Mutating a nanobody against a Psychromonas helix-turn-helix protein

The target is a helix-turn-helix type 11 domain-containing protein from Psychromonas: MPISRTKTSFYRRLLLAHFIDNGINTVPKIMDEIDIPRRTAQDSIASLKDLDIVCSFKGALKDGEYIIESWGGISKGWVADNIDSMKSQLGY

The starting nanobody, numbered sequentially along its chain, is: QVQLVESGGGLVQPGRSLRLSCAASGYTFSGYKRAWYRQAPGKQRELVASINSVGTIKYADSVKGRFTISRDNGKNTVYLQMNSLKPEDTAVYYCNVRYDKYWGQGTQVTVSS

Folding the sequences together gives this model.
Amino acid sequence: MPISRTKTSFYRRLLLAHFIDNGINTVPKIMDEIDIPRRTAQDSIASLKDLDIVCSFKGALKDGEYIIESWGGISKGWVADNIDSMKSQLGY
Amino acid sequence: QVQLVESGGGLVQPGRSLRLSCAASGYTFSGYKRAWYRQAPGKQRELVASINSVGTIKYADSVKGRFTISRDNGKNTVYLQMNSLKPEDTAVYYCNVRYDKYWGQGTQVTVSS
Repeated sequence: MPISRTKTSFYRRLLLAHFIDNGINTVPKIMDEIDIPRRTAQDSIASLKDLDIVCSFKGALKDGEYIIESWGGISKGWVADNIDSMKSQLGY
Repeated sequence: QVQLVESGGGLVQPGRSLRLSCAASGYTFSGYKRAWYRQAPGKQRELVASINSVGTIKYADSVKGRFTISRDNGKNTVYLQMNSLKPEDTAVYYCNVRYDKYWGQGTQVTVSS
């Protein structure tokens, strides 16, 4: 059974927010961690605000780092506890 | 409190094998890239092998075909099987997770006649 695009997009954004909050916080690090294209990583980060996750960028454009300022209404503990399940549903 | 503990190093003759283990405690790293680095005296630390969160494996050219990285997520452990060891493999081997965040204390591997 294929996973819906809505669920795939949701889980990818949560996974990336989790990585950023845990030191995998540049586009190159994210790409190295899960083998996704640069545009996909960038778009997923840019869309975190649609989940009310506040993500800011610090430093030079090329060498800066992302920071999660707020998880909004999303439990970062739940995300951390369910990382393996989310990866499995994403096909990872 | 996260700890990474390497084991399996030692002194061996050229051509022999060693298996390194790195057990993690204090957090489960099944969702993260695990890596082995090594540092020889007077040299910079270099990547030896890595296995990322989706299972993609990378090797340094100098060890390709001789070393094998694997992981056992149930034991929160990453392994490095080192076959056909050469004197140039002599180094302190470190396991690593989350890039610069967590490092083991290292295990010495010495390959000498």

All structures here, and all verdicts on whether binding rises, falls or holds, are computed rather than measured.

1. Would one expect a variant with phenylalanine 29 to tyrosine and valine 54 to isoleucine to bind less well than the starting nanobody? No, better binding is predicted, and it becomes the current lead. In CDR1, Phe29 has no lasting contact, whereas Tyr29 rests on target Ile83 and Asp84 and hydrogen-bonds to Asp84 and Lys87, replacing bonds from binder Ser30. In CDR2, Ile54 covers target Ile34, Asp35 and Tyr92, as valine does. The new hydroxyl, the extra carbon or both may help.

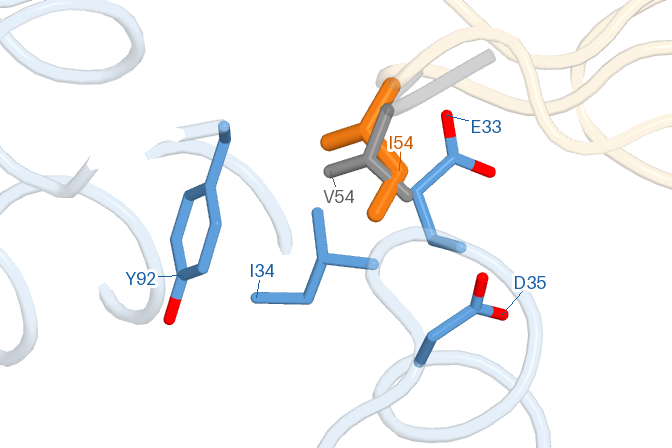
Valine 54 to isoleucine, with the old side chain gray, the new one orange, and target Glu33, Ile34, Asp35 and Tyr92 blue. Dashes in these pictures mark polar contacts in a single prediction; the discussion ignores those that don't recur across predictions.

2. Does a variant with tyrosine 29 to phenylalanine and tyrosine 99 to methionine outperform the current lead? No, it is predicted to underperform badly. Phenylalanine lacks the hydroxyl of Tyr29, and methionine in CDR3 cannot reproduce the hydrogen bonds from Tyr99 to target Asp32 and the Lys29 backbone. The variant cannot be placed reliably, so these explanations are tentative.

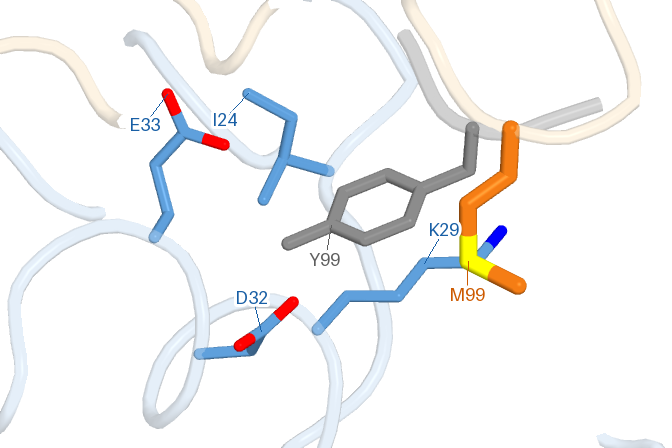
Tyrosine 99 to methionine, overlaid on the earlier pose beside target Ile24, Lys29 and Asp32.

3. Compared with the current lead, do tyrosine 29 to proline and isoleucine 54 to leucine improve binding? No, predicted binding declines sharply. Leu54 meets the same target residues as isoleucine, but Pro29 gives up target Ile83, Asp84 and Lys87 and only grazes His18. Losing the tyrosine's ring and hydroxyl seems the likelier cause.

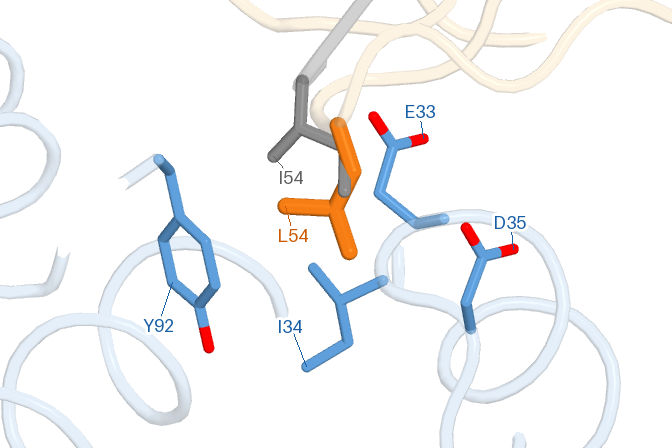
Isoleucine 54 to leucine beside target Ile34, Asp35 and Tyr92.

4. How do serine 53 to histidine and isoleucine 54 to phenylalanine look for binding? Very poor: modelled binding deteriorates greatly. In the current lead, Ser53 hydrogen-bonds to target Glu33 and Lys87, while Ile54 lies against target Ile34 and Tyr92. Two adjacent rings may fit badly in CDR2, but there is no dependable pose to show it.

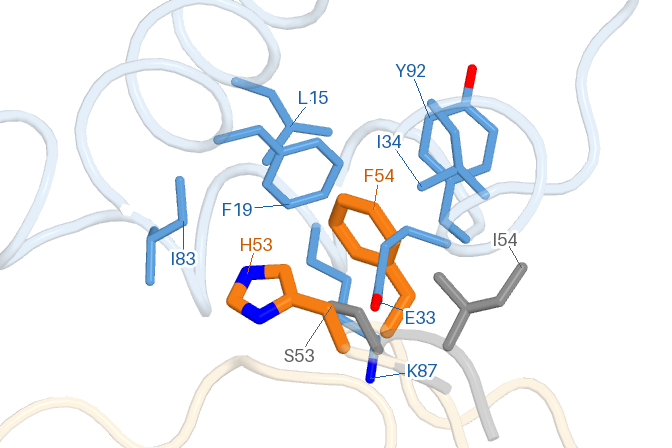
Serine 53 to histidine and isoleucine 54 to phenylalanine, with target Phe19, Ile34, Lys87 and Tyr92.

5. Do tyrosine 29 to phenylalanine and serine 53 to glycine reduce affinity? Yes, predicted affinity drops steeply. Phe29 makes no persistent contact. Gly53 keeps backbone hydrogen bonds to target Glu33 and Lys87 but has no side chain to offer either. Removing two hydroxyls that bond to target Lys87 plausibly loosens this edge of the interface.

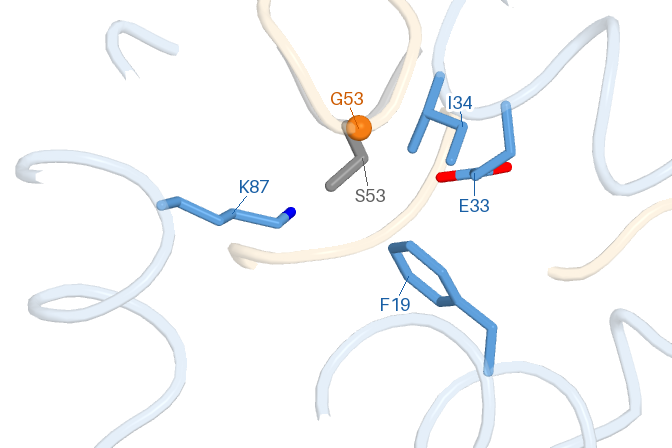
Serine 53 to glycine near target Phe19, Glu33, Ile34 and Lys87.

6. Do tyrosine 32 to proline and tyrosine 99 to tryptophan compromise binding? Yes, binding is predicted to suffer. Tyr32 in CDR1 hydrogen-bonds to target His18 and lies across Phe19, Asn22 and Ile24, while Pro32 merely brushes target Glu33. Trp99, despite its size, finds no stable contact, and binder Tyr29 loses its hydrogen bonds. The cost may be spread across both loops.

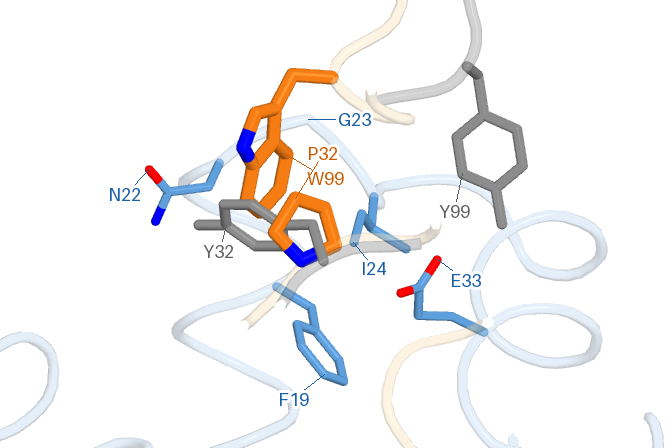
Tyrosine 32 to proline and tyrosine 99 to tryptophan near target Phe19, Asn22 and Ile24, with the old binder overlaid on the new pose.

7. Is a variant with asparagine 52 to glutamate and lysine 58 to arginine expected to bind less well than the current lead? Yes, its predicted binding is far weaker. In CDR2, Asn52 hydrogen-bonds to target Asp35 and the backbone of Asp32 and Glu33, and Lys58 forms a salt bridge with target Asp32. Arginine preserves the positive charge, but glutamate replaces a hydrogen-bond donor with a negative charge beside an acidic stretch. Repulsion is plausible, though the variant's placement is uncertain.

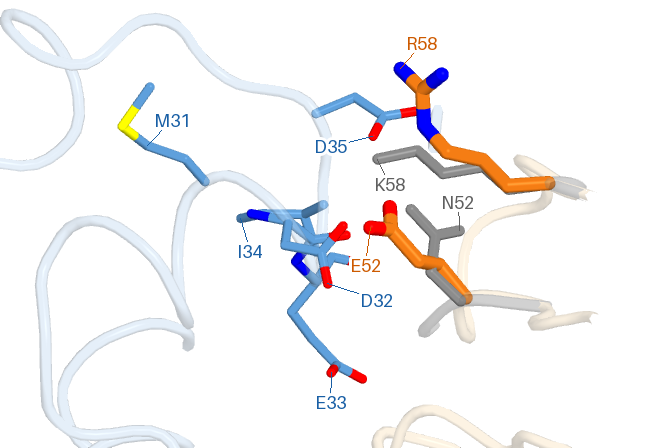
Asparagine 52 to glutamate and lysine 58 to arginine, overlaid on the earlier pose beside target Asp32, Glu33 and Asp35.

8. Is it fair to say that tyrosine 32 to phenylalanine with tyrosine 99 to arginine outperforms the current lead? No, it underperforms in the prediction. Phe32 retains the ring packing but loses the hydrogen bond to target His18. Arg99 might seem suited to target Asp32, yet it only skims target Asn22, Gly23 and Ile24. Lost hydrogen bonds at either position could contribute.

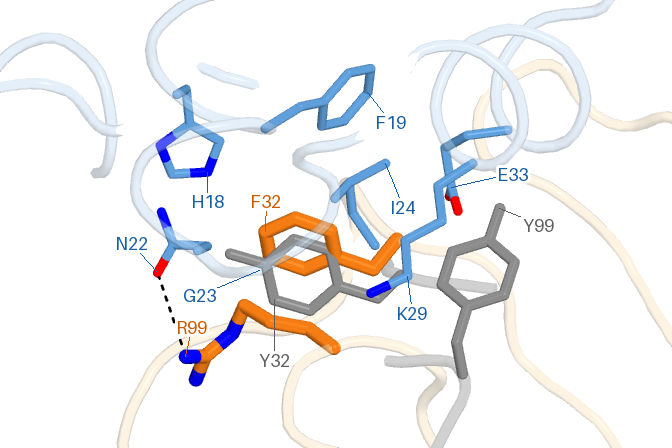
Tyrosine 32 to phenylalanine and tyrosine 99 to arginine, with target His18, Asn22, Ile24 and Lys29.

9. Does binding improve with serine 53 to asparagine, lysine 58 to tyrosine, arginine 98 to lysine and tyrosine 99 to isoleucine? No, computed binding declines severely. The mutations remove the charge of Lys58 and the hydroxyl of Tyr99, both partners of target Asp32, and alter side chains that meet target Asn22 and Lys87. With four mutations and no trustworthy pose, the cause remains open.

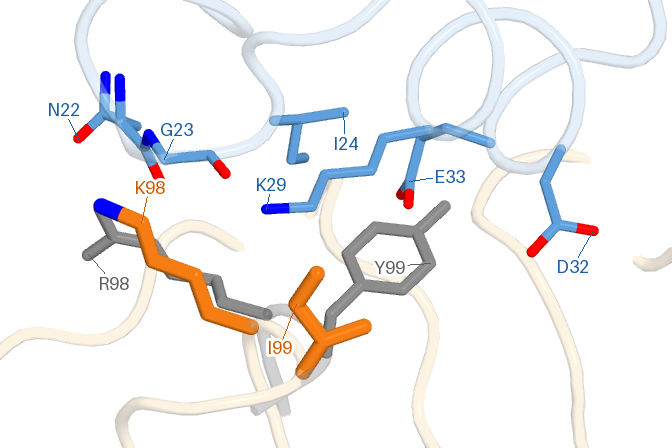
Arginine 98 to lysine and tyrosine 99 to isoleucine, overlaid on the earlier pose near target Asn22, Lys29 and Asp32.

10. How does binding look with tyrosine 99 to arginine and aspartate 100 to serine? Poor, with a large predicted loss. Asp100 has no regular target partner, whereas Tyr99 lies against target Ile24 and Lys29. Both mutations make CDR3 more positive, which might be unwelcome near that lysine, but no reliable structure supports the idea.

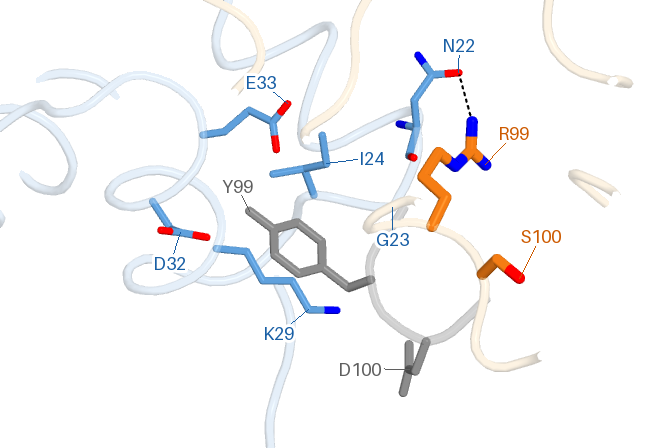
Tyrosine 99 to arginine and aspartate 100 to serine, with target Ile24, Lys29 and Asp32.

11. Do serine 53 to tryptophan and arginine 98 to leucine reduce affinity? No, predicted affinity rises greatly, and this variant becomes the current lead. Trp53 keeps backbone bonds to target Glu33 and Lys87 and nestles among target Leu15, Phe19, Glu33, Ile34, Lys87 and Tyr92. Its broad ring appears to fill a largely hydrophobic pocket that serine leaves empty. Leu98 trades arginine's contacts with target Asn22 for nonpolar contact with Ile24 and may share the credit.

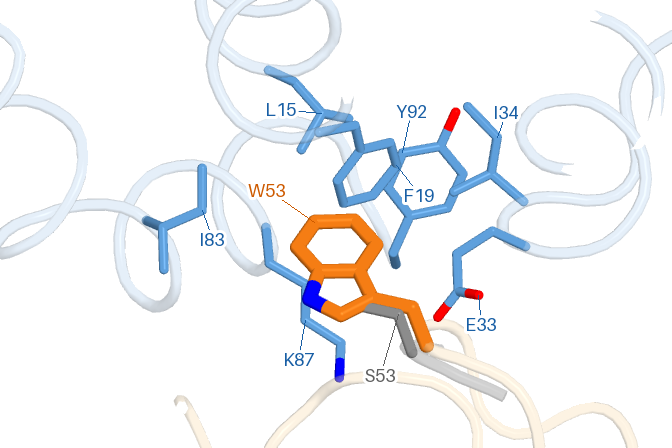
Serine 53 to tryptophan among target Leu15, Phe19, Ile34, Lys87 and Tyr92.

12. Is binding compromised by tyrosine 29 to phenylalanine and lysine 33 to histidine? Yes, modelled binding weakens. Phe29 lets go of target Ile83 and Asp84. In CDR1, His33 keeps the backbone bond to target Glu33 but loses lysine's salt bridge to target Asp32. Binder Arg71 also ends up near the like-charged target Lys87. Any of these could contribute.

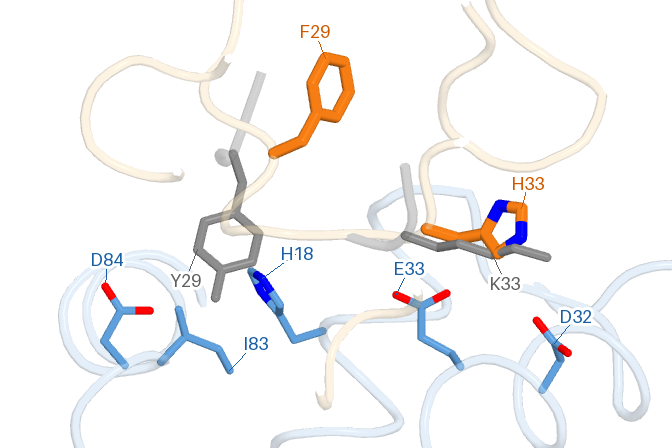
Tyrosine 29 to phenylalanine and lysine 33 to histidine, with target Asp32, Glu33, Ile83 and Asp84.

13. Would one expect poorer binding from glycine 31 to isoleucine, threonine 56 to serine, leucine 98 to alanine and tyrosine 99 to histidine? Yes, much poorer binding is expected. Ile31 gains contact with target His18 and Phe19, but binder Tyr29 leaves target Ile83 and Asp84. Ser56 keeps the hydrogen bond to target Asp35 without threonine's packing, and neither Ala98 nor His99 holds target Ile24. The scattered losses apparently outweigh the gain.

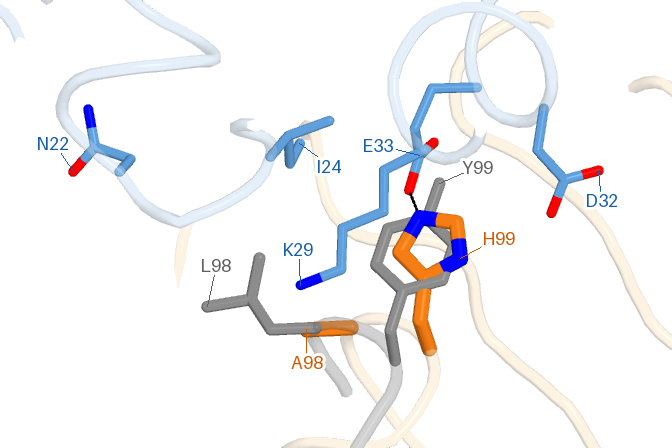
Leucine 98 to alanine and tyrosine 99 to histidine beside target Ile24, Lys29 and Asp32.

14. Does a variant with lysine 33 to arginine and tyrosine 99 to threonine outperform the current lead? No, predicted performance is on par, and the lead stays. Arg33 keeps only the backbone bond to target Glu33, and the salt bridges from binder positions 33 and 58 to target Asp32 disappear. Thr99 holds only target Lys29. In this background, neither those bridges nor the ring at 99 appears essential.

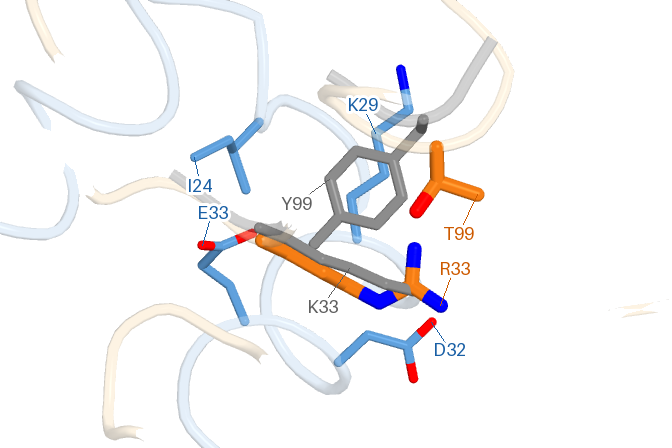
Lysine 33 to arginine and tyrosine 99 to threonine near target Lys29, Asp32 and Glu33.

15. Against the current lead, do lysine 33 to arginine and tryptophan 53 to glycine improve binding? No, predicted binding declines. Here Arg33 preserves the salt bridge to target Asp32. Gly53 retains backbone bonds to target Glu33 and Lys87 but vacates the pocket around target Leu15, Phe19 and Ile34, which is the likelier source of the loss.

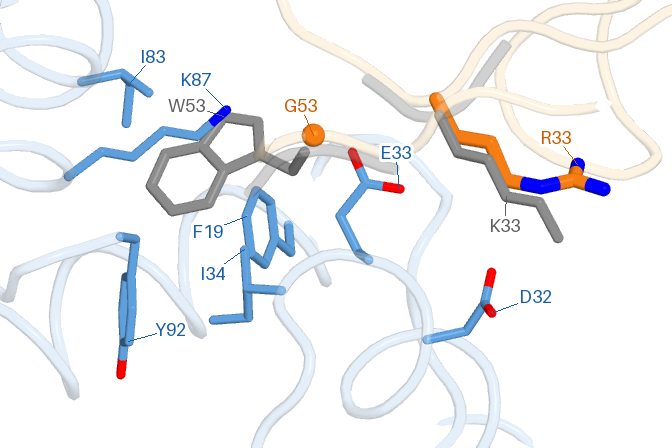
Lysine 33 to arginine and tryptophan 53 to glycine, with target Phe19, Asp32, Ile34 and Lys87.

16. How do tyrosine 32 to serine, lysine 33 to arginine, tyrosine 99 to threonine and lysine 101 to serine look for binding? Promising: predicted binding improves, making this the current lead. Ser32 hardly reaches the target, and binder Tyr29 moves from target Ile83 and Asp84 to His18, Asn22 and Ile24, inheriting much of the role of Tyr32. Binder Tyr27 gains a hydrogen bond to target Asn22. Arg33 keeps just its backbone bond, Thr99 meets target Lys29 and Asp32, and Ser101 bonds to target Lys29, which a lysine might repel. Since the mutations at 33 and 99 are neutral together in variant 14, the gain probably involves one or both serines.

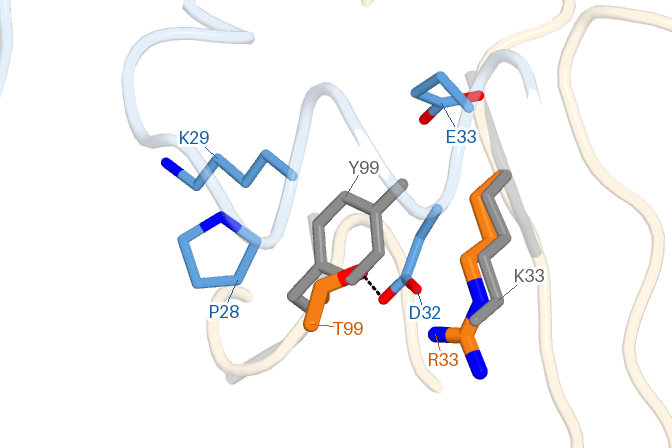
Lysine 33 to arginine and tyrosine 99 to threonine near target Lys29, Asp32 and Glu33, with the old binder overlaid on the new pose.

17. Do serine 32 to phenylalanine and tryptophan 53 to glycine lower affinity? Yes, computed affinity falls a long way. Phe32 covers target Phe19, Asn22, Ile24 and Glu33, but binder Tyr27 and Tyr29 lose their hydrogen bonds, perhaps because the rings compete for space. Gly53 again empties the pocket, and the new packing apparently cannot compensate.

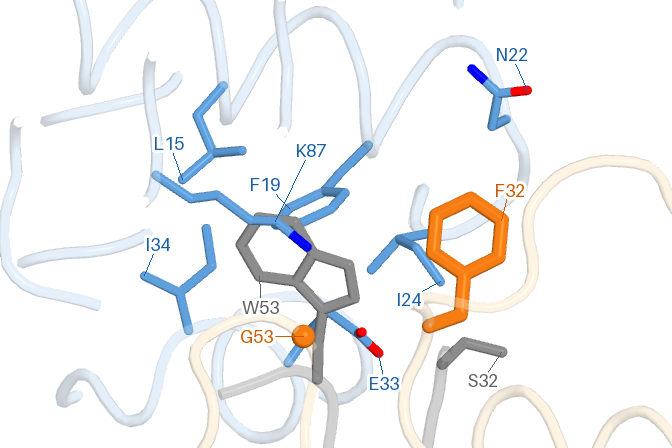
Serine 32 to phenylalanine and tryptophan 53 to glycine, with target Leu15, Phe19, Ile24 and Ile34.

18. Do tyrosine 29 to phenylalanine and threonine 99 to arginine compromise binding? Yes, predicted binding is compromised. Phe29 still lies against target His18 but cannot hydrogen-bond to it. Arg99 gains a salt bridge to target Asp32 and contact with Pro28, while binder Thr56 loses its packing against target Asp35. The missing hydroxyl may matter, but these mixed changes do not clearly explain the result.

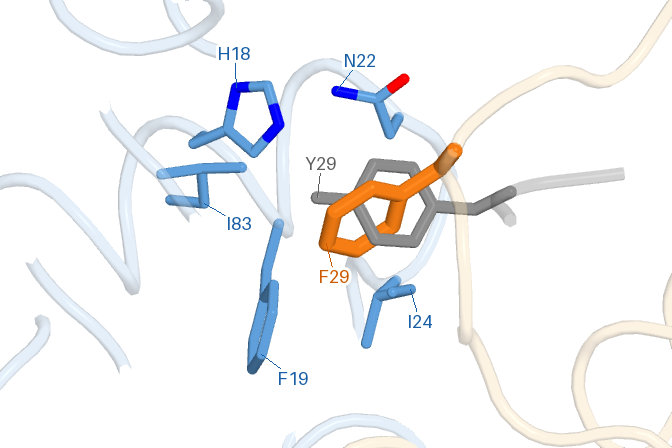
Tyrosine 29 to phenylalanine beside target His18, Phe19, Asn22 and Ile24.

The best design overall is variant 16, which also carries the mutations of variants 1 and 11 and is predicted to bind far better than the start, with a confidently modelled interface: QVQLVESGGGLVQPGRSLRLSCAASGYTYSGSRRAWYRQAPGKQRELVASINWIGTIKYADSVKGRFTISRDNGKNTVYLQMNSLKPEDTAVYYCNVLTDSYWGQGTQVTVSS

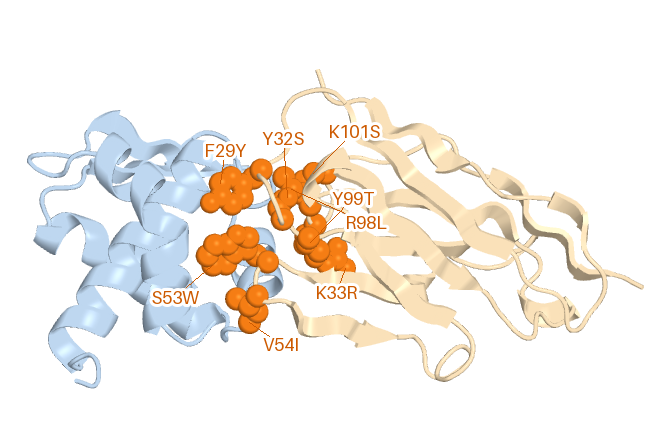
The final complex, with the target pale blue, the binder pale orange and side chains that differ from the start as orange spheres.

Because no mutation is tested alone, this target's preferences are inferences. The predictions favor a binder anchored by CDR2, with tryptophan at 53 filling the pocket lined by target Leu15, Phe19, Ile34 and Lys87 while its backbone bonds to target Glu33. Around it, they favor neutral hydrogen-bonding side chains, Asn52 and Thr56, along the target's acidic stretch from Asp32 to Asp35, and a branched hydrophobic Ile54 against target Ile34 and Tyr92.

In CDR1 they favor tyrosine at 29, offering both ring and hydroxyl. With a small residue at 32, it reaches target His18 while Tyr27 bonds to target Asn22. In CDR3, small polar Thr99 and Ser101 suit the surface around target Lys29 and Asp32, although tyrosine also serves at 99. Salt bridges to target Asp32 appear optional.

The predictions discourage phenylalanine at binder position 29, glycine at 53 and arginine at 99, each of which recurs only in variants that fare worse. On thinner evidence, they also argue against proline in CDR1 and a negative charge at 52.